Target, the protein FliT from Marinimicrobium: MSDTDTLKPLRQFHAFTEALLELARANEWQAFEAKAAERERLIEAINDNQFLIRVAEAGLADSMREEIADIQTLNDEITHLAEATKADIAAQLKQQNHQDKAIKAYKP

Starting nanobody: DVQLQESGGGLVQAGGSLRLSCAASGSVFSFQSMGWWRQAPGKEREFVARILKSRLTRLADSVKGRFTISIDSAENTLALQMNRLKPEDTAVYYCFAKDDDSYWGQGTQVTVSS

This is the structural model for those sequences.
């Protein structure tokens, strides 16, 4: 049994997280939401006690911890990009609202 | 069937710098991650630095602020820039790459004298 087979749900979760980062970098937020839903379905498999026992019995606890650390690093950057995008969109709308009010005030 | 070859090791005084390189037989961009581990005599191999396919990086606490990991696309190499070296950084440094399998280089000796 290879390490890949035993860690499969976690490796899939990692692969989805990499895809989410690329979508966030590309500002593809609708595709991002669809992919995030796919990733969410793997949480049950990763939290399953039988999975965790199999990983521990295979001596792969350190490998799992390393993979989780990588996923957390990716999630932190995804969160940073999402927050920056929200702030940029809010600032853009605020500026447009001020421009609209100024234009309307000067129209006859 | 990936081959990794480290270079750039050697002897350096404390406070000095070294730059390690790792050449791969395939594209360095094809791996899920690459990194560096080290092993001092009589000790277990320990994590030093990792760079992900996304180019995000992670470093061990003991080397943060002193070491930098990067990929040189022109040379198709993984690099480790080691600054402000300390005697406790003395070890064999191993290049690591991972896709579905893990691959290790043969190692390069770094010796930091006081």
């Amino acid at each position: 049994m290879s390490d890949t087979d035993t860690l499969k749900p976690l490796r899939q979760f990692h692969a989805f997280t990499e895809a989410l980062l690329e979508l966030a970098r590309a500002n593809e937020w609708q595709a991002f939401e669809a992919k995030a839903a796919e990733r969410e379905r793997l949480i049950e498999a990763i939290n399953d006690n039988q999975f965790l026992i199999r990983v521990a019995e295979a001596g792969l606890a350190d490998s799992m911890r390393e993979e989780i650390a990588d996923i957390q690093t990716l999630n932190d950057e995804i969160t940073h990009l999402a927050e920056a995008t929200k702030a940029d969109i809010a600032a853009q709308l605020k500026q447009q609202n001020h421009q609209d009010k100024a234009i309307k005030a000067y129209k006859p | 069937d990936v081959q990794l070859q480290e270079s750039g090791g050697g002897l350096v005084q404390a406070g000095g710098s070294l730059r390690l390189s790792c050449a791969a037989s395939g594209s360095v961009f094809s791996f899920q991650s690459m990194g560096w581990w080290r092993q001092a005599p009589g000790k277990e191999r320990e994590f030093v630095a990792r760079i992900l396919k996304s180019r995000l990086t992670r470093l061990a606490d003991s080397v943060k602020g002193r070491f930098t990991i990067s990929i040189d696309s022109a040379e198709n190499t993984l690099a480790l820039q080691m600054n402000r070296l300390k005697p406790e950084d003395t070890a064999v440094y191993y290049c690591f790459a991972k896709d579905d399998d893990s691959y290790w280089g043969q190692g390069t000796q770094v010796t930091v004298s006081s």

The site lies on the target's helices, where acidic residues (Glu18, Glu66, Glu67, Asp70) sit alongside the hydrophobic Leu21 and Leu74 and the basic Arg11 and Arg25. The nanobody meets it mainly through CDR2, with CDR1 and CDR3 contributing. Numbering runs sequentially along each chain rather than by an antibody scheme. Every structure and every verdict on binding here comes from computation, not measurement.

What happens when CDR2 takes S54N and L56E together?

The modelled interaction gets weaker, and the starting design remains the current lead. Ser54 hydrogen-bonds through backbone to the target's Arg25, while Leu56 rests against its Leu21, Thr73, Leu74 and Glu77. The variant has no reliable placement. A carboxylate may be unwelcome among leucines and near another acid, though this step cannot separate the two substitutions.

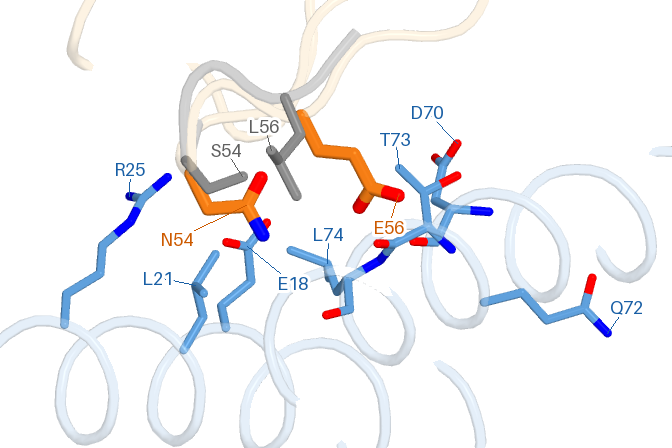
S54N and L56E overlaid on the earlier pose near the target's Leu21, Arg25 and Leu74, with old side chains gray, new ones orange and target residues blue. Here and below, any dashes link polar atoms that lie close in one sampled model; some don't hold up in repeat predictions, and the text doesn't count them.

How does the pair L52D and K98Y fare?

It underperforms in silico and is dropped. In CDR2, Leu52 lies against the target's Asp70 and Leu74; in CDR3, Lys98 sits near the like-charged Arg11 of the target. No convincing complex emerges for the variant. Setting an aspartate beside Asp70 could bring repulsion, but the tyrosine may share responsibility.

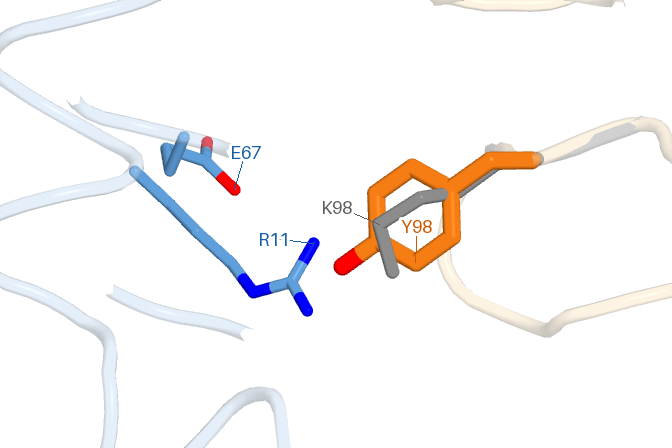
K98Y overlaid on the earlier pose, by the target's Arg11 and Glu67.

What does K98L do alone?

Predicted affinity rises, and this becomes the current lead. Leu98 only grazes the target's Arg11 and Glu67, so the gain seems to owe little to new contacts. Relief of the repulsion between lysine and Arg11 is one possibility, though it need not make a general rule for this position.

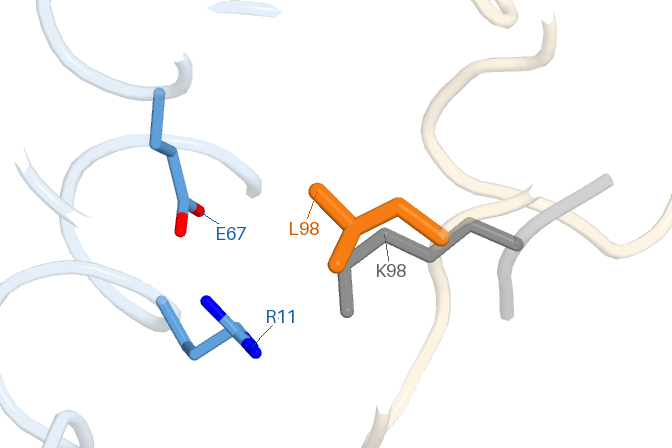
K98L beside the target's Arg11 and Glu67.

What comes of shortening a CDR2 side chain with L56V?

The variant outperforms the current lead in silico and replaces it. Of leucine's partners on the target, Val56 keeps only Leu74. Elsewhere, the binder's Gln32 gains a hydrogen bond to Glu67, Leu98 settles against Arg11, and Arg58 gives up Thr73 while bonding to the backbone of Glu66. The smaller hydrophobic residue may let the rest of the nanobody seat better.

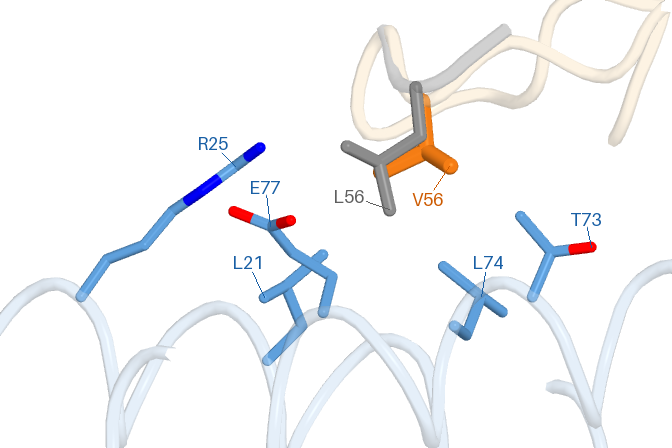
L56V among the target's Leu21, Thr73, Leu74 and Glu77.

How do R50K and R58T behave in combination?

Predicted affinity falls steeply, so neither is kept. Both CDR2 arginines form salt bridges to the target's Asp70, and Arg58 also pairs with Glu66 and leans on Ala69. The variant's position is uncertain. Lysine preserves a positive charge whereas threonine offers neither charge nor reach, which makes R58T the likelier cause.

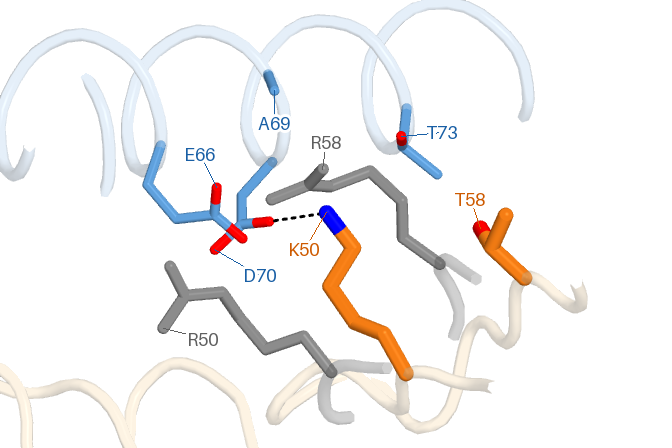
R50K and R58T near the target's Glu66, Ala69 and Asp70.

What follows from L98Y and D100E in CDR3?

Predicted affinity is about level, and the current lead stays. The nanobody shifts: position 98 leaves the target's Arg11 to lie along Ser63, Glu66 and Glu67, hydrogen-bonding to Ser63 and Glu67, while position 100 moves its backbone bond from Thr4 to Ser63. The binder's Gln32 and Ser33 gain bonds to Asp70 and its Arg50 bridges to Glu66, but its Ser54 loses Glu18 and Arg25. Gains and losses appear to cancel.

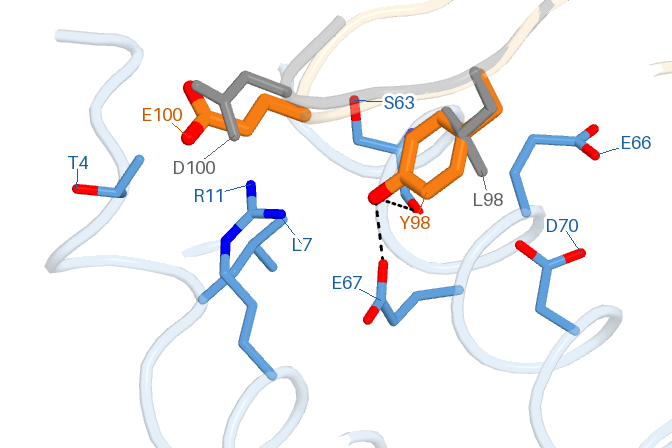
L98Y and D100E near the target's Arg11, Ser63 and Glu67, with the old binder overlaid on the new pose.

What is the effect of R58L with D101E?

The modelled interaction gets much weaker, with no dependable pose, and the pair is discarded. Leucine cannot reproduce Arg58's salt bridges to the target's Glu66 and Asp70, whereas Asp101 in CDR3 merely brushes the start of the target chain. Losing the arginine is again the natural suspect, although again it is not the only substitution.

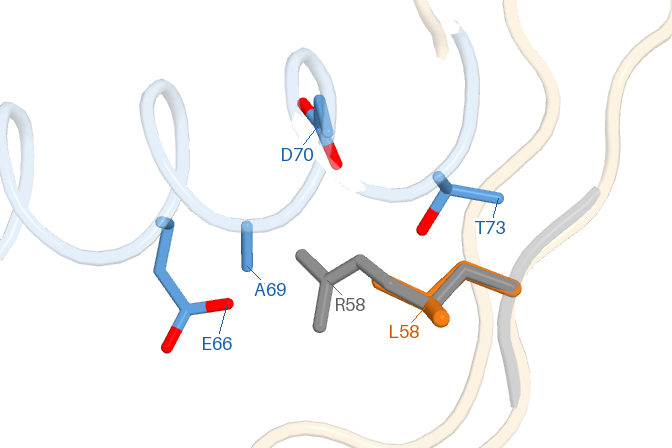
R58L overlaid on the earlier pose, by the target's Glu66 and Asp70.

Where does K53I, in CDR2, take the design?

It underperforms badly in silico and is set aside. Lys53 makes only glancing contact with the target's Glu18, yet the isoleucine variant cannot be placed with confidence. A positive charge might help near this acidic surface, but the contacts do not explain so large a drop.

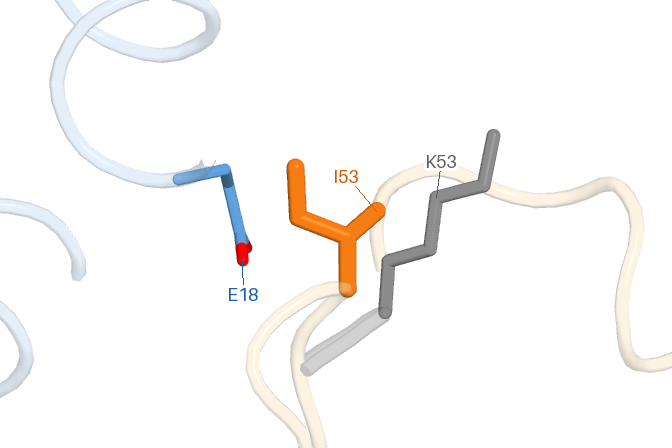
K53I overlaid on the earlier pose, next to the target's Glu18.

How is L52T received?

Predicted affinity falls sharply, leaving the current lead unchanged. Leucine's fit against the target's Asp70 and Leu74 gives way to an unresolved complex. Threonine is shorter and more polar, and probably cannot fill the same space.

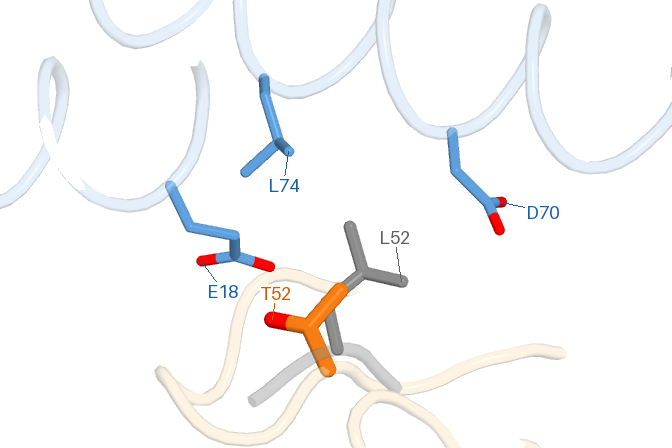
L52T overlaid on the earlier pose, near the target's Asp70 and Leu74.

And what about leucine's isomer, with L52I?

Here too the modelled interaction is far weaker, and Leu52 stays. Isoleucine matches leucine in size and hydrophobicity but branches closer to the backbone, and it yields no trustworthy pose. The contact with the target's Asp70 and Leu74 therefore seems to depend on shape.

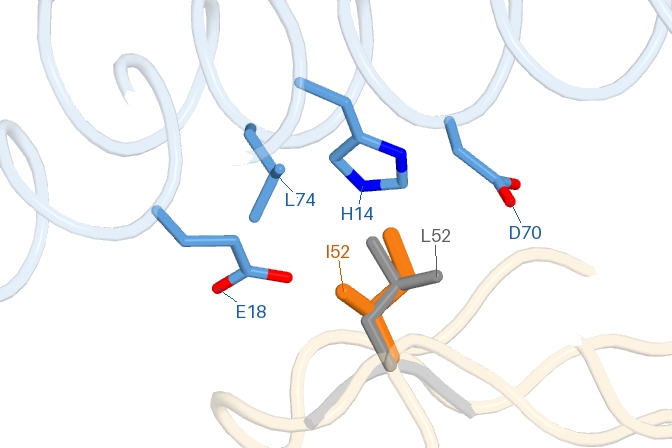
L52I with the target's His14, Glu18, Asp70 and Leu74.

What does a positive charge do there, with L52R?

The variant falls far behind in silico and is not retained. Arginine could in principle pair with the target's Asp70, but no settled binding mode appears. A long, charged side chain is presumably a poor stand-in for leucine against the target's Leu74.

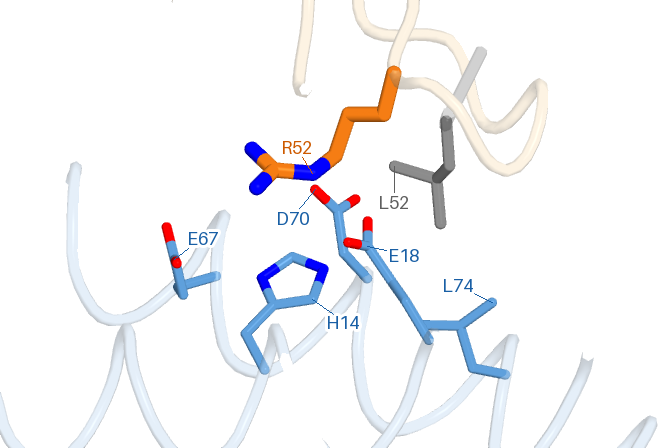
L52R among the target's Glu18, Glu67, Asp70 and Leu74.

How do S33F in CDR1 and S102I in CDR3 play out?

Together they make the modelled interaction much weaker, and both are left behind. Ser33 has no consistent partner on the target and Ser102 hardly reaches its Asp3, so there is little direct contact to lose. The variant's placement is unclear; added bulk may crowd the interface or disturb the loops, but the contacts cannot say.

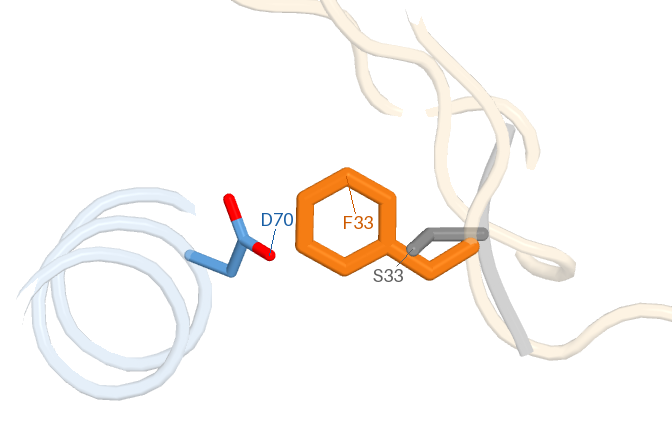
S33F overlaid on the earlier pose, near the target's Asp70.

What results from L52P alongside D101N?

Predicted affinity drops a long way, and the current lead holds. No credible pose is found. Asp101 only skims the target's Ser2, Asp3 and Thr4, while proline removes the leucine that covers Asp70 and Leu74 and constrains the backbone. Given the single substitutions at position 52, proline is the more probable cause.

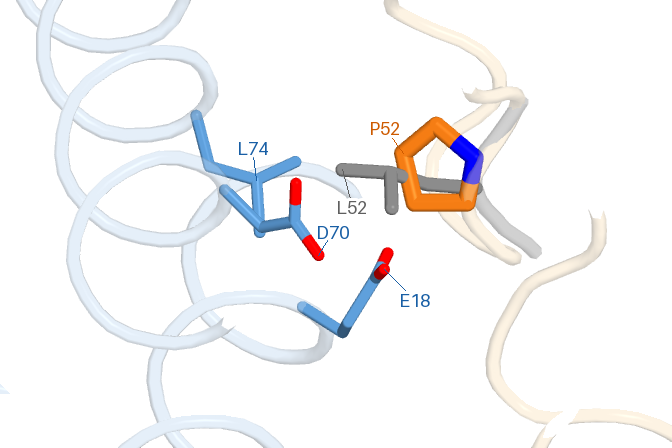
L52P overlaid on the earlier pose, by the target's Asp70 and Leu74.

What happens when K53I is joined by L98R?

The pair outperforms in silico, and both substitutions enter the current lead. Ile53 now rests on the target's Glu18. Arg98 lies against the target's Arg11, as leucine did, and adds a salt bridge to Glu67 that may offset the like charges. The binder loses Gln32's hydrogen bond to Glu67 and Ser54's backbone bond to Glu18. Since K53I alone fares so poorly, its effect evidently depends on context; L98R is not tested separately.

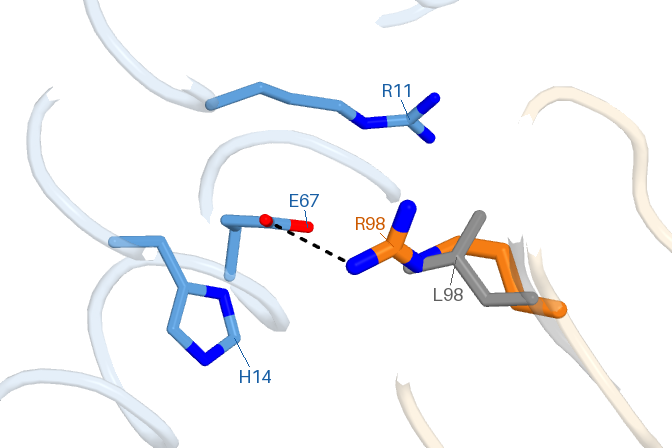
L98R with the target's Arg11, His14 and Glu67.

What does removing a CDR3 side chain with D100G do?

The modelled interaction weakens greatly, so Asp100 stays. Its hydrogen bond to the target's Arg11 involves backbone, yet the glycine variant has no well-defined pose. Glycine may loosen the loop, and it also removes a negative charge near Arg11.

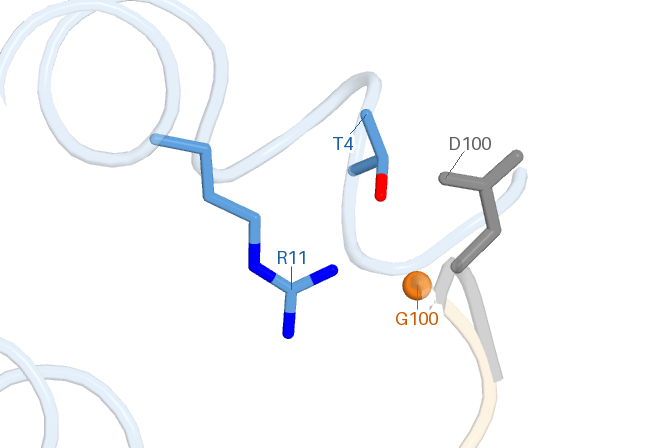
D100G overlaid on the earlier pose, near the target's Thr4 and Arg11.

How does CDR2 respond to S54P?

Predicted affinity falls heavily, and the substitution is rejected. Ser54 hydrogen-bonds to the target's Glu18 and, through backbone, to Arg25. Proline has no hydroxyl or backbone NH and may distort the turn, which could explain why the complex becomes uncertain.

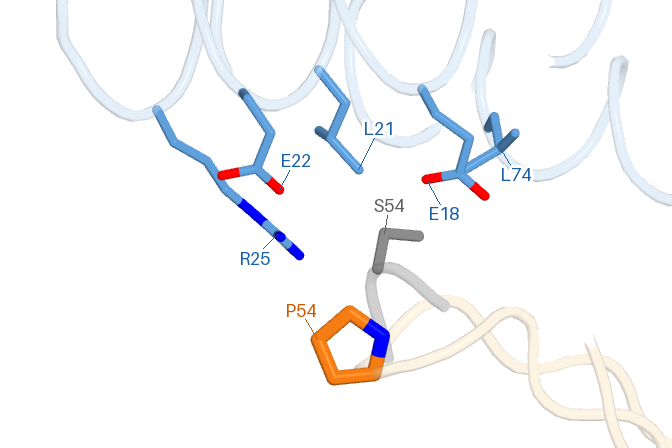
S54P overlaid on the earlier pose, by the target's Glu18 and Arg25.

What does R50K bring when paired with D99K?

The modelled interaction gets stronger, giving a new current lead with both lysines. Where Arg50 bridges only to the target's Asp70, Lys50 bridges to Glu66 as well and lies against Asp70. Position 99 in CDR3 scarcely meets the target's Arg11 before or after, though its charge reversal may suit the largely acidic site. Neither substitution can take sole credit, but lysine's acceptance here points further toward R58T as the earlier problem.

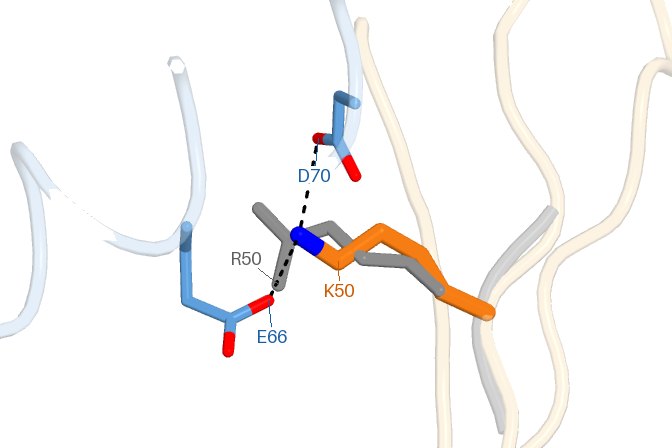
R50K facing the target's Glu66 and Asp70.

What comes of I53S together with S54L?

This combination underperforms in silico and is not carried forward. Ser53 trades packing on the target's Glu18 for a hydrogen bond to it. Leu54 loses serine's bond to Glu18, keeps the backbone bond to Arg25 and spreads over Glu18, Leu21 and Glu22. Covering acidic residues with a hydrophobic side chain may cost more than the extra packing returns.

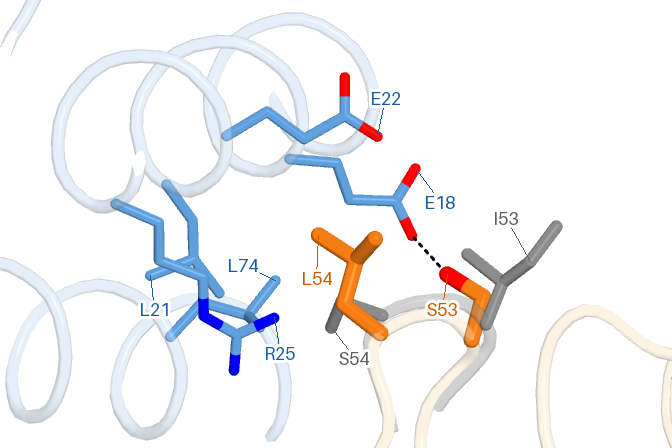
I53S and S54L near the target's Glu18, Leu21, Glu22 and Arg25.

What does R98Q change?

Predicted affinity holds roughly steady, and the current lead keeps Arg98. Glutamine makes only light contact with the target's Arg11 and Glu67, giving up the salt bridge and packing along with the like-charge encounter. Those effects may roughly balance, and the salt bridge appears dispensable.

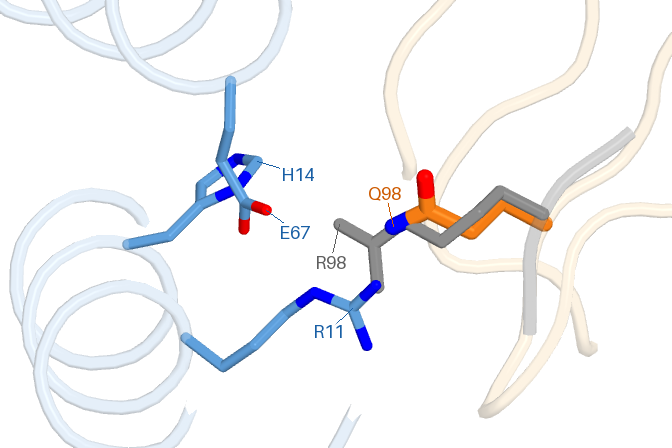
R98Q beside the target's Arg11, His14 and Glu67.

The best design overall carries R50K, K53I, L56V, K98R and D99K relative to the start. It far outperforms the starting nanobody in silico, and its interface is predicted with confidence.

Final nanobody: DVQLQESGGGLVQAGGSLRLSCAASGSVFSFQSMGWWRQAPGKEREFVAKILISRVTRLADSVKGRFTISIDSAENTLALQMNRLKPEDTAVYYCFARKDDSYWGQGTQVTVSS

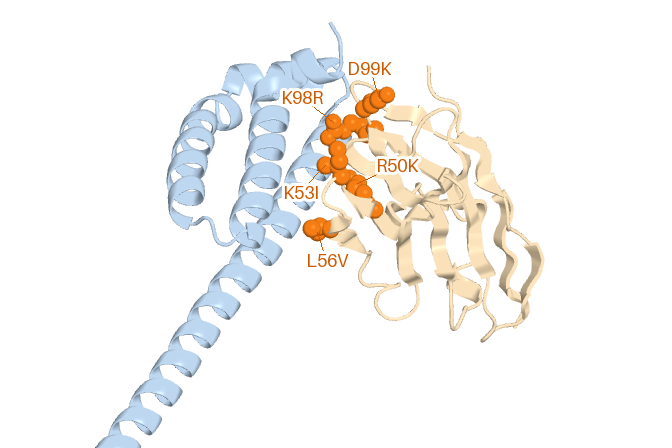
The whole final complex, with the target pale blue, the binder pale orange and the side chains that differ from the start as orange spheres.

For this target, the predictions favor a CDR2 that combines positive charge with closely fitted hydrophobic residues. The binder's Lys50 and Arg58 both pair with the target's Glu66 and Asp70, while its framework Trp37 rests on Glu66. Position 52 wants leucine specifically, against Asp70 and Leu74, and valine is preferred to leucine at 56, also against Leu74. At 54, the small, polar serine bonds to Glu18 and Arg25. Ile53 lies on Glu18, but helps only as part of a pair.

In CDR3, the models favor keeping Asp100, which hydrogen-bonds to the target's Thr4 and Arg11, with glutamate tolerated in a paired step. Position 98 is more forgiving, with arginine and glutamine about equal, and Lys99 is supported only alongside Lys50. The predictions argue against replacing Leu52, putting proline at 54 or glycine at 100. On the less certain evidence of paired substitutions, they also discourage an uncharged residue at 58, an acid at 56 and added bulk at 33 or 102.